Nanobody substitutions against a Collimonas DUF985 domain-containing protein

The nanobody covered a largely hydrophobic surface on its target, a DUF985 domain-containing protein from Collimonas. The site comprised a cluster of phenylalanines in and around a short helix, the neighbouring strands and loops, and the C-terminal tail. All structures and outcomes here were computed, and none was checked by experiment.

Target sequence: MYTPARLIQHLSAYLEELEQLIAAGAGGLPAEALNIKHYLETLHALPAQQRLTAAHIRHGLALETHPEGGFYREFIRNQAYTVIFYLLPEQAISSWHSLQDTEERFKLISGDSLVIPKITADGIWKSAEAVTDDNDVVIEKNAAGFGDWFGAYPSGEYGLVTCECRGPFEFAKFKIAGQEDVGAFRRHNLEHAQLIDRLTPKNC

Starting nanobody sequence: EVQLVESGGGLVQPGRSLTLSCAASGFSSNLGVTGWYRQAPGKQRELVAAIAGGRIYYADSVKGRFTISRDNAKNSIYLQMNSLRPEDTALYYCAAKEYGGNELYWGQGTQVTVSS

A model of the two together, with the target as the first chain:
């Protein structure tokens, strides 16, 4: 989970995908391919049992910071889908949000699992699945509108995932829960109130 | 009345820098999604950069040159534009959504012209 071998495997697969897109003229970003290649060289030089830290990954993948915590970088974008690296260190969270007409897949590529709580579009608790080596978590597409509400938090020291959006992530298709949304979440799901509050946008 | 007011546009030479600012006022709740769009003559308005929840997005054409930032306490959004090129010439619009809302509000735009 923290060793270079698993991260190398995932990054190598994404690099191949990205290079195929670039060669085909189907999107892809040459600068992002070079970024991944450089970090792969660094990882290959490490001892097999080296424990990777969040800081090592953040620097190696040149992940961008966010004021609420967490780090990310988009590395694939075309007309069909987008993929980002998403790193949540301990104490960081992703607040309740929803996507219109978009499927999002979380895949664990290093560190600890991320837990992805879901609430239906109507405000009813659905699940809190963990992203593991054997289990991707998928936020299903709702072609008629906005899908499930979801957030994220790490189960341990940090989690590094990829997030793939199909259709591609778009600003116009994204909304963040407001006070009225969160109020409804609490009223409908009293047994989950602490978690709902933890993932409430701090500025709403 | 809700308002987004851009400032900081102007005429600059290629390779120079500008900072655009956007002041938000009159909103009943805080802004959850904020961004900058631009429209060059004869073209469609396009997204340049956005802050959405915990994520920041850039158009490929500006990545590495432009930086979006936000001051939540002031409800202000900024776009730092470095290494400006003639193709960056456009009317730049601030755009925002409130938390819990899906309506995208727009400013009036500020002109950026990059020429020698």
């Amino acid at each position: 989970m923290y060793t270079p071998a698993r991260l190398i495997q995932h990054l190598s697969a994404y690099l191949e995908e990205l290079e195929q897109l670039i060669a085909a003229g189907a999107g892809g970003l040459p600068a992002e391919a070079l970024n991944i290649k450089h970090y792969l060289e660094t990882l290959h030089a490490l001892p097999a049992q080296q424990r990777l830290t969040a800081a090592h990954i953040r620097h190696g993948l040149a992940l961008e910071t966010h004021p609420e915590g967490g780090f990310y970088r988009e590395f694939i974008r075309n007309q069909a889908y987008t993929v980002i690296f998403y790193l949540l260190p301990e104490q960081a969270i992703s607040s309740w949000h929803s996507l219109q007409d978009t499927e999002e897949r979380f895949k664990l590529i290093s560190g600890d699992s991320l837990v992805i709580p879901k609430i239906t579009a109507d405000g009813i608790w659905k699940s809190a699945e963990a992203v593991t080596d054997d289990n991707d978590v998928v936020i299903e597409k709702n072609a008629a509108g906005f899908g499930d509400w979801f957030g994220a938090y790490p189960s341990g020291e940090y989690g590094l995932v990829t997030c793939e959006c199909r259709g591609p992530f778009e600003f116009a298709k994204f909304k963040i829960a407001g006070q009225e949304d969160v109020g409804a979440f609490r009223r409908h799901n009293l047994e989950h109130a602490q978690l709902i509050d933890r993932l409430t946008p701090k500025n709403c | 009345e809700v308002q987004l007011v851009e400032s900081g546009g102007g005429l600059v030479q290629p390779g120079r820098s500008l900072t655009l600012s956007c002041a938000a006022s009159g909103f009943s709740s805080n802004l959850g999604v904020t961004g900058w769009y631009r429209q060059a003559p004869g073209k469609q308005r396009e997204l340049v950069a956005a802050i959405a929840g915990g994520r920041i997005y850039y158009a490929d054409s500006v990545k590495g040159r432009f930086t979006i930032s936000r001051d939540n306490a002031k409800n202000s959004i900024y776009l730092q534009m470095n290494s400006l090129r003639p193709e960056d010439t456009a009317l730049y619009y601030c755009a925002a959504k409130e938390y819990g809302g899906n309506e995208l509000y727009w400013g009036q735009g500020t002109q950026v012209t990059v020429s020698s």

Residues were numbered sequentially along each chain, without an antibody numbering scheme. Each round was made from, and compared with, the working design, meaning the best-ranked sequence up to that point.

Round 1. The Asn102Arg substitution in CDR3 reduced predicted affinity for the target. The asparagine had rested against target Phe146, whereas the arginine variant could not be placed reliably. A long, charged side chain may have been hard to accommodate beside that ring. The starting sequence remained the working design.

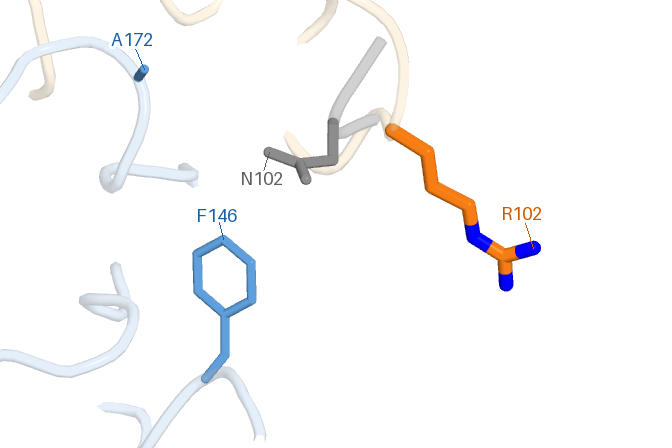
Asn102Arg laid onto the earlier pose, with the old side chain in gray, the new one in orange, and target Phe146 and Ala172 in blue. In every panel, a dashed line is a polar contact in that particular model; only those that persist from model to model count as bonds in the text.

Round 2. The binder was altered by Tyr99Asp in CDR3, and its modelled grip on the target loosened. The tyrosine had lain against target Ile176 and the tail residues Pro201, Asn203 and Cys204. No dependable binding mode emerged with aspartate, which was probably too short and polar to cover that surface. Tyr99 was kept.

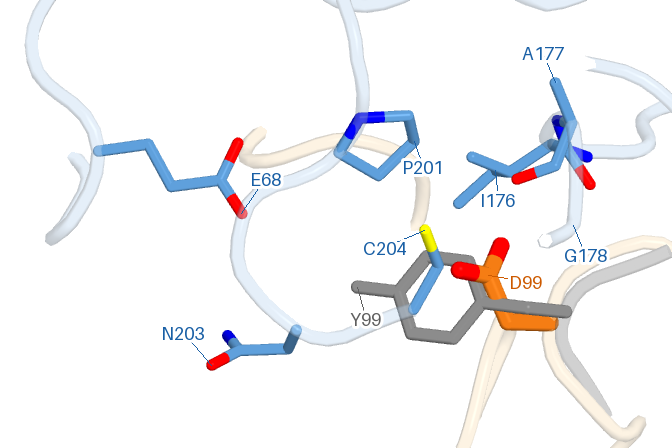
Tyr99Asp overlaid on the earlier pose near target Ile176, Pro201, Asn203 and Cys204.

Round 3. With Asn102Leu, the computed affinity of the binder fell, and the substitution was dropped. The model was too uncertain to show whether leucine preserved the contact with target Phe146. Since a charged and a hydrophobic replacement had both fared worse, this position seemed to prefer a compact, neutral, polar side chain.

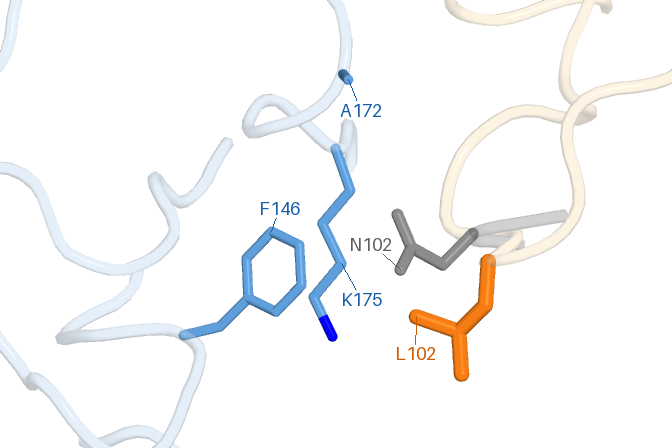
Asn102Leu overlaid on the earlier pose beside target Phe146, Ala172 and Lys175.

Round 4. The Thr34Val substitution in CDR1 enhanced predicted affinity and entered the working design. Threonine had only grazed target Phe171, and valine made no consistent contact. Elsewhere, binder Gly54 gained a backbone hydrogen bond to target His66, binder Tyr99 reached target Ala177, and binder Asn102 hydrogen-bonded to target Lys175, while binder Val33 lost touch with target Ile176. The benefit was probably indirect: exchanging a hydroxyl for a methyl may have improved the nanobody's own packing beneath its loops.

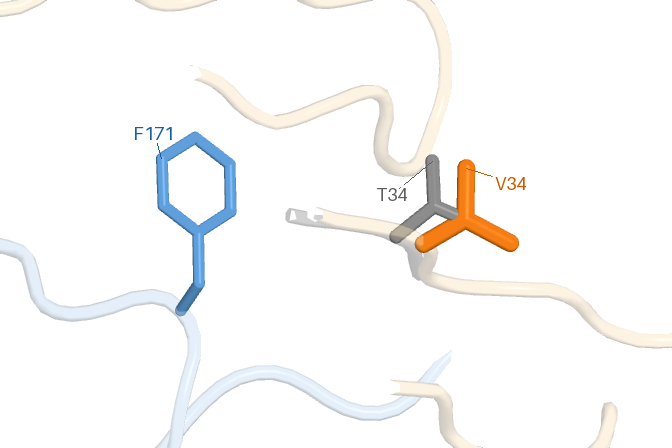
Thr34Val shown with target Phe171.

Round 5. The binder was altered by Tyr99Ala, which greatly loosened its predicted grip. The ring had spanned target Ile176, Ala177, Pro201, Asn203 and Cys204, and without it the complex was poorly defined. Because alanine added no charge, the loss of the broad aromatic side chain was the likeliest problem common to both replacements here. The tyrosine stayed.

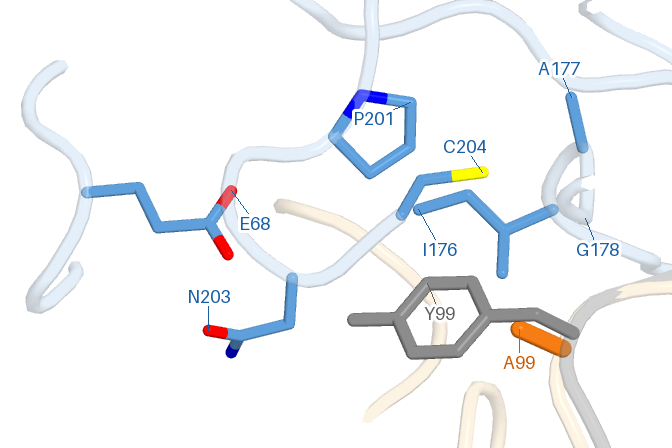
Tyr99Ala among target Ile176, Ala177, Pro201, Asn203 and Cys204.

Round 6. With Leu104Ile in CDR3, the expected affinity rose, and the substitution was carried forward. Leucine had merely brushed target Ala172, while isoleucine settled against both Ala172 and Phe171, perhaps because branching nearer the backbone suited that helix. Nearby contacts were redistributed: binder Tyr37 engaged target Phe171, and binder Leu47 and Ala50 met target Phe169. Binder Ala52 and Tyr57 left target Phe171, and Tyr57 also lost a backbone hydrogen bond to target Tyr72.

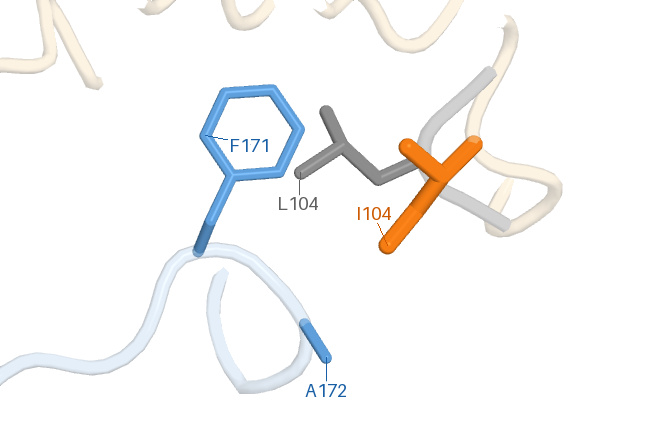
Leu104Ile beside target Phe171 and Ala172.

Round 7. The paired CDR3 substitutions Gly100Ile and Ile104Tyr sharply reduced predicted affinity, and neither was kept. The glycine had formed a backbone-to-backbone hydrogen bond with target Ile176, and binder Ile104 had touched target Phe171 and Ala172. The variant had no trustworthy placement. Added bulk at either position could have disrupted the close approach of CDR3, but the two effects could not be separated.

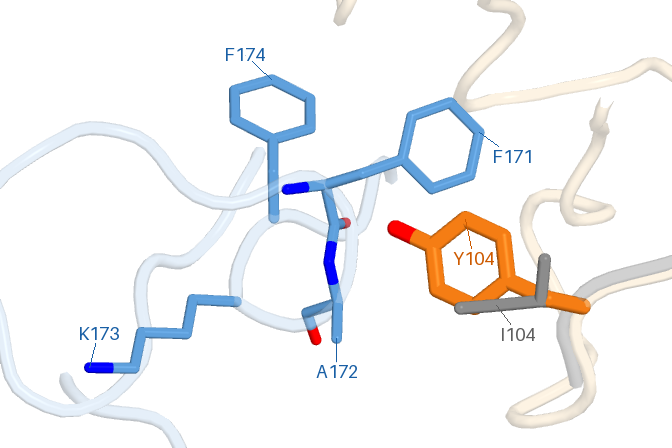
Ile104Tyr overlaid on the earlier pose with target Phe171, Ala172, Lys173 and Phe174.

Round 8. The binder was altered by Ala52Arg and Tyr57His in CDR2, and its modelled grip became much weaker. Arginine still contacted target Phe169 and Phe174, and histidine still met Phe169, but the nanobody shifted. Binder Asn30 lost its hydrogen bond to the backbone of target Asn203, and binder Ile56 and Asp60 parted from target Tyr72 and Arg77, respectively. Crowding by arginine was plausible, although histidine may have contributed. Both were discarded.

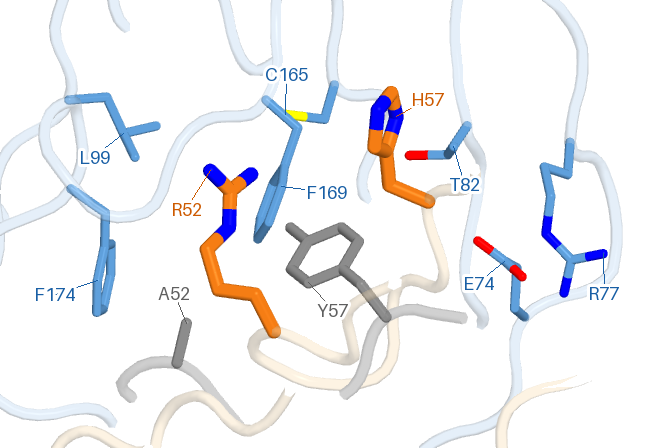
Ala52Arg and Tyr57His with target residues including Arg77, Phe169 and Phe174.

Round 9. With Lys97Val in CDR3, the computed affinity fell steeply, so the lysine was retained. It had lain along target Phe171 and donated hydrogen bonds to the backbone of Phe171, Ala172 and Phe174. The valine variant yielded no convincing complex, presumably because its side chain could neither reach nor bond to those carbonyls at the end of the helix.

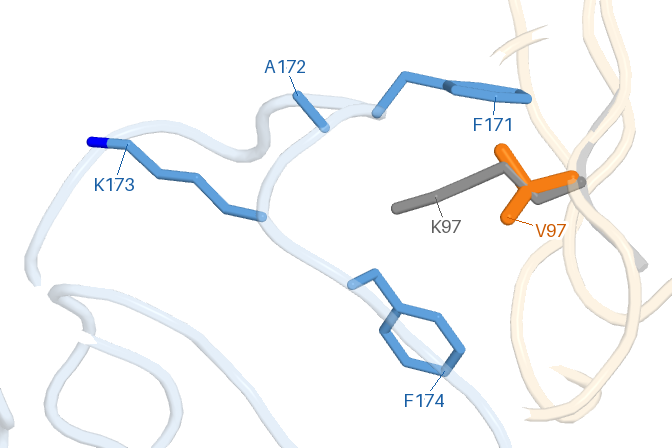
Lys97Val overlaid on the earlier pose near target Phe171, Ala172 and Phe174.

Round 10. The substitutions Asn30Gly in CDR1 and Gly54Met in CDR2 greatly enhanced predicted affinity, and both joined the working design. Position 30 gave up its hydrogen bond and most of its contact with target Asn203. Where Gly54 had only skimmed the surface, methionine nestled against target Tyr86 and Ser94, with its backbone hydrogen-bonded to target His66. Binder Ile51, Arg55 and Ile56 also gained contacts with target Pro67, Phe169 and His66, respectively. The flexible, nonpolar methionine may have filled unused space, but neither substitution was tested alone.

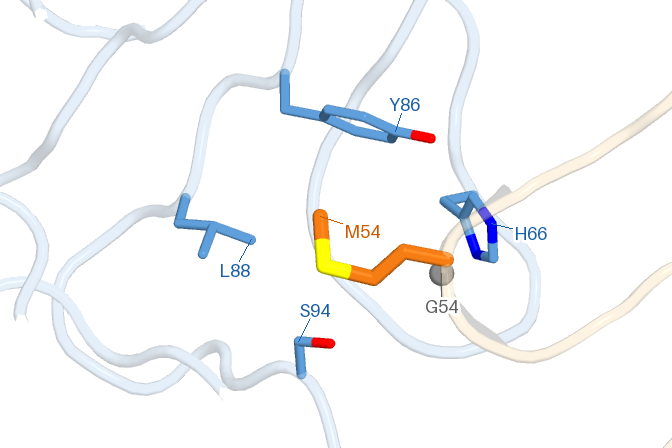
Gly54Met among target His66, Tyr86, Leu88 and Ser94.

Round 11. The binder was altered by Arg55Phe in CDR2 and Ala96Leu in CDR3, which loosened its expected grip. Phenylalanine kept the arginine's contacts with target Ile84, Cys165 and Phe174 but exchanged target Phe169 for Glu104. Position 96 remained at the edge of target Phe171. Binder Met54 lost contact with target Ser94, and binder Arg70 lost its salt bridge to target Glu68. Either substitution could have caused these disturbances, and the pair was set aside.

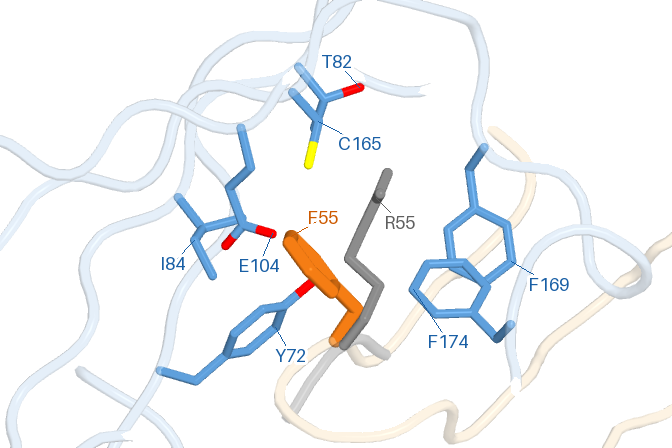
Arg55Phe among target Ile84, Glu104, Cys165, Phe169 and Phe174.

Round 12. With Ala52Ile, the predicted affinity dropped sharply. Isoleucine added target Phe171 to the alanine's contacts with Phe169 and Phe174. However, binder Val33 and Asn72 separated from target Ile176 and Asn203, respectively, and binder Lys97 lost its hydrogen bond to target Ala172. As with arginine earlier, a larger residue here may have wedged the surfaces apart. Alanine stayed.

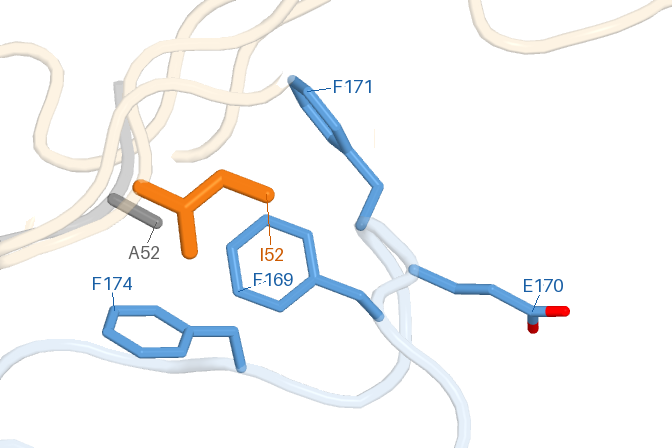
Ala52Ile beside target Phe169, Glu170, Phe171 and Phe174.

Round 13. The Val33Phe substitution in CDR1 greatly reduced computed affinity and was rejected. Valine had fitted against target Phe171, Phe174 and Ile176, whereas the variant could not be positioned with confidence. The ring matched the hydrophobic character of this patch but was probably too large for it.

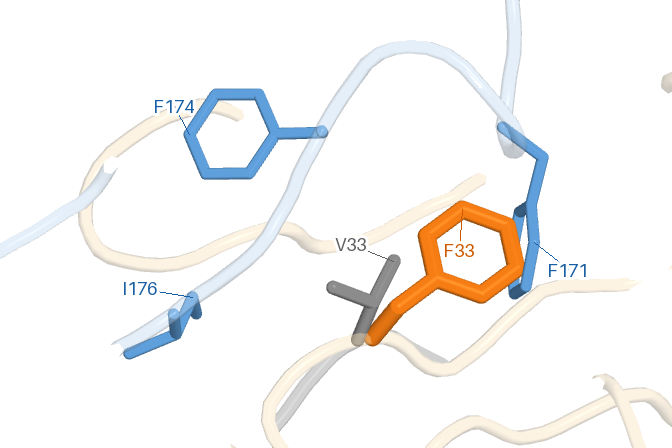
Val33Phe overlaid on the earlier pose with target Phe171, Phe174 and Ile176.

Round 14. The binder was altered by Val33Glu, and its predicted grip weakened severely. Glutamate kept the valine's contacts and added hydrogen bonds to the backbone of target Lys175 and Ile176. Meanwhile, binder framework residues Tyr37, Arg70 and Asn72 lost their respective links to target Phe171, Glu68 and Asn203. The cost of burying a carboxylate among nonpolar side chains likely outweighed the new bonds. Valine was retained.

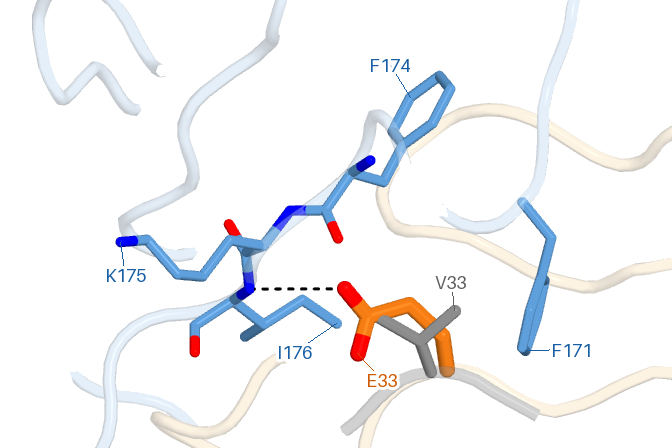
Val33Glu among target Phe171, Phe174, Lys175 and Ile176.

Round 15. With Arg55Val, the modelled affinity fell, and the arginine stayed. Valine still touched target Phe169 and made a backbone hydrogen bond to target His66, but it no longer reached target Ile84, Cys165 or Phe174. Together with the phenylalanine variant, this suggested that the arginine served as a long, flexible packing group.

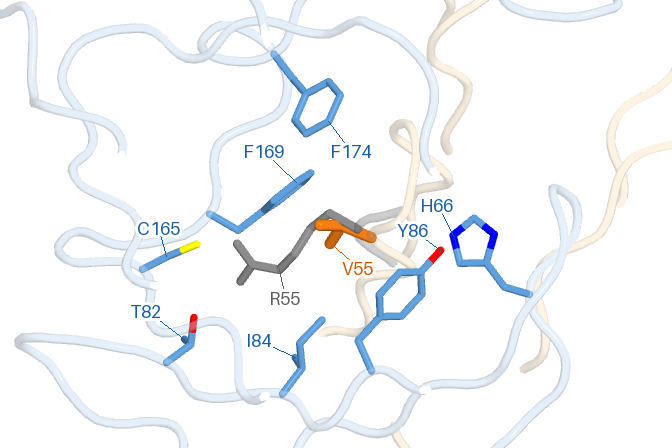
Arg55Val with target His66, Ile84, Cys165, Phe169 and Phe174.

Round 16. The Lys97Asp substitution strongly reduced predicted affinity and was not adopted. Aspartate made only glancing contact with target Phe171 and Phe174, and the lysine's hydrogen bonds disappeared. Binder Ala50 also left target Phe171, and the salt bridge from binder Arg70 to target Glu68 broke. Like valine, aspartate offered the backbone carbonyls no side-chain donor, which probably accounted for both results.

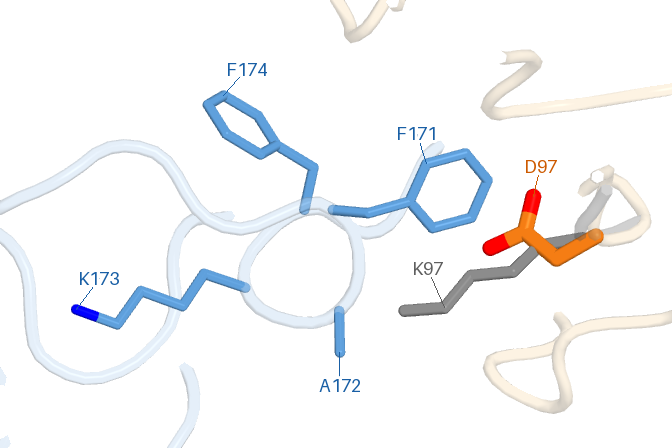
Lys97Asp near target Phe171, Ala172, Lys173 and Phe174.

The best design overall was that of round 10, which carried Asn30Gly, Thr34Val, Gly54Met and Leu104Ile. It ranked far above the starting nanobody, and its interface was predicted with confidence.

Final nanobody sequence: EVQLVESGGGLVQPGRSLTLSCAASGFSSGLGVVGWYRQAPGKQRELVAAIAGMRIYYADSVKGRFTISRDNAKNSIYLQMNSLRPEDTALYYCAAKEYGGNEIYWGQGTQVTVSS

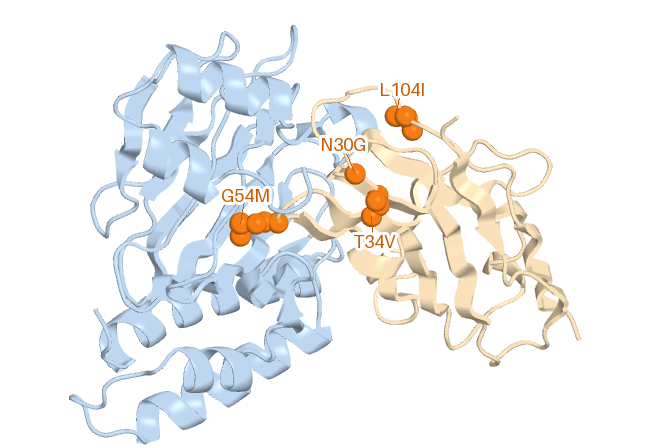
The whole final complex, with the target in pale blue, the binder in pale orange, and the side chains that differ from the start as orange spheres.

The predictions favored a binder that fitted closely around target Phe169, Phe171, Phe174 and Ile176. That meant small nonpolar side chains at binder positions 33 and 52, supported by Tyr37, Leu47 and Ala50, with isoleucine preferred over leucine at 104. In CDR3, they favored Lys97 as a donor to the target backbone, the broad ring of Tyr99 against the target's tail, and a compact, polar Asn102, while Gly100 supplied a backbone hydrogen bond. In CDR2, they favored the reach of Arg55, along with Met54 against target Tyr86 when paired with Gly30 in CDR1. Valine was preferred at binder position 34 despite making no steady contact.

The predictions disfavored extra bulk at binder positions 33 and 52, a buried charge at 33, arginine or leucine at 102, and shorter side chains at 55, 97 or 99. They also disfavored enlarging 100 and 104 together. An added local contact was a poor guide to predicted affinity when the rest of the interface gave way around it.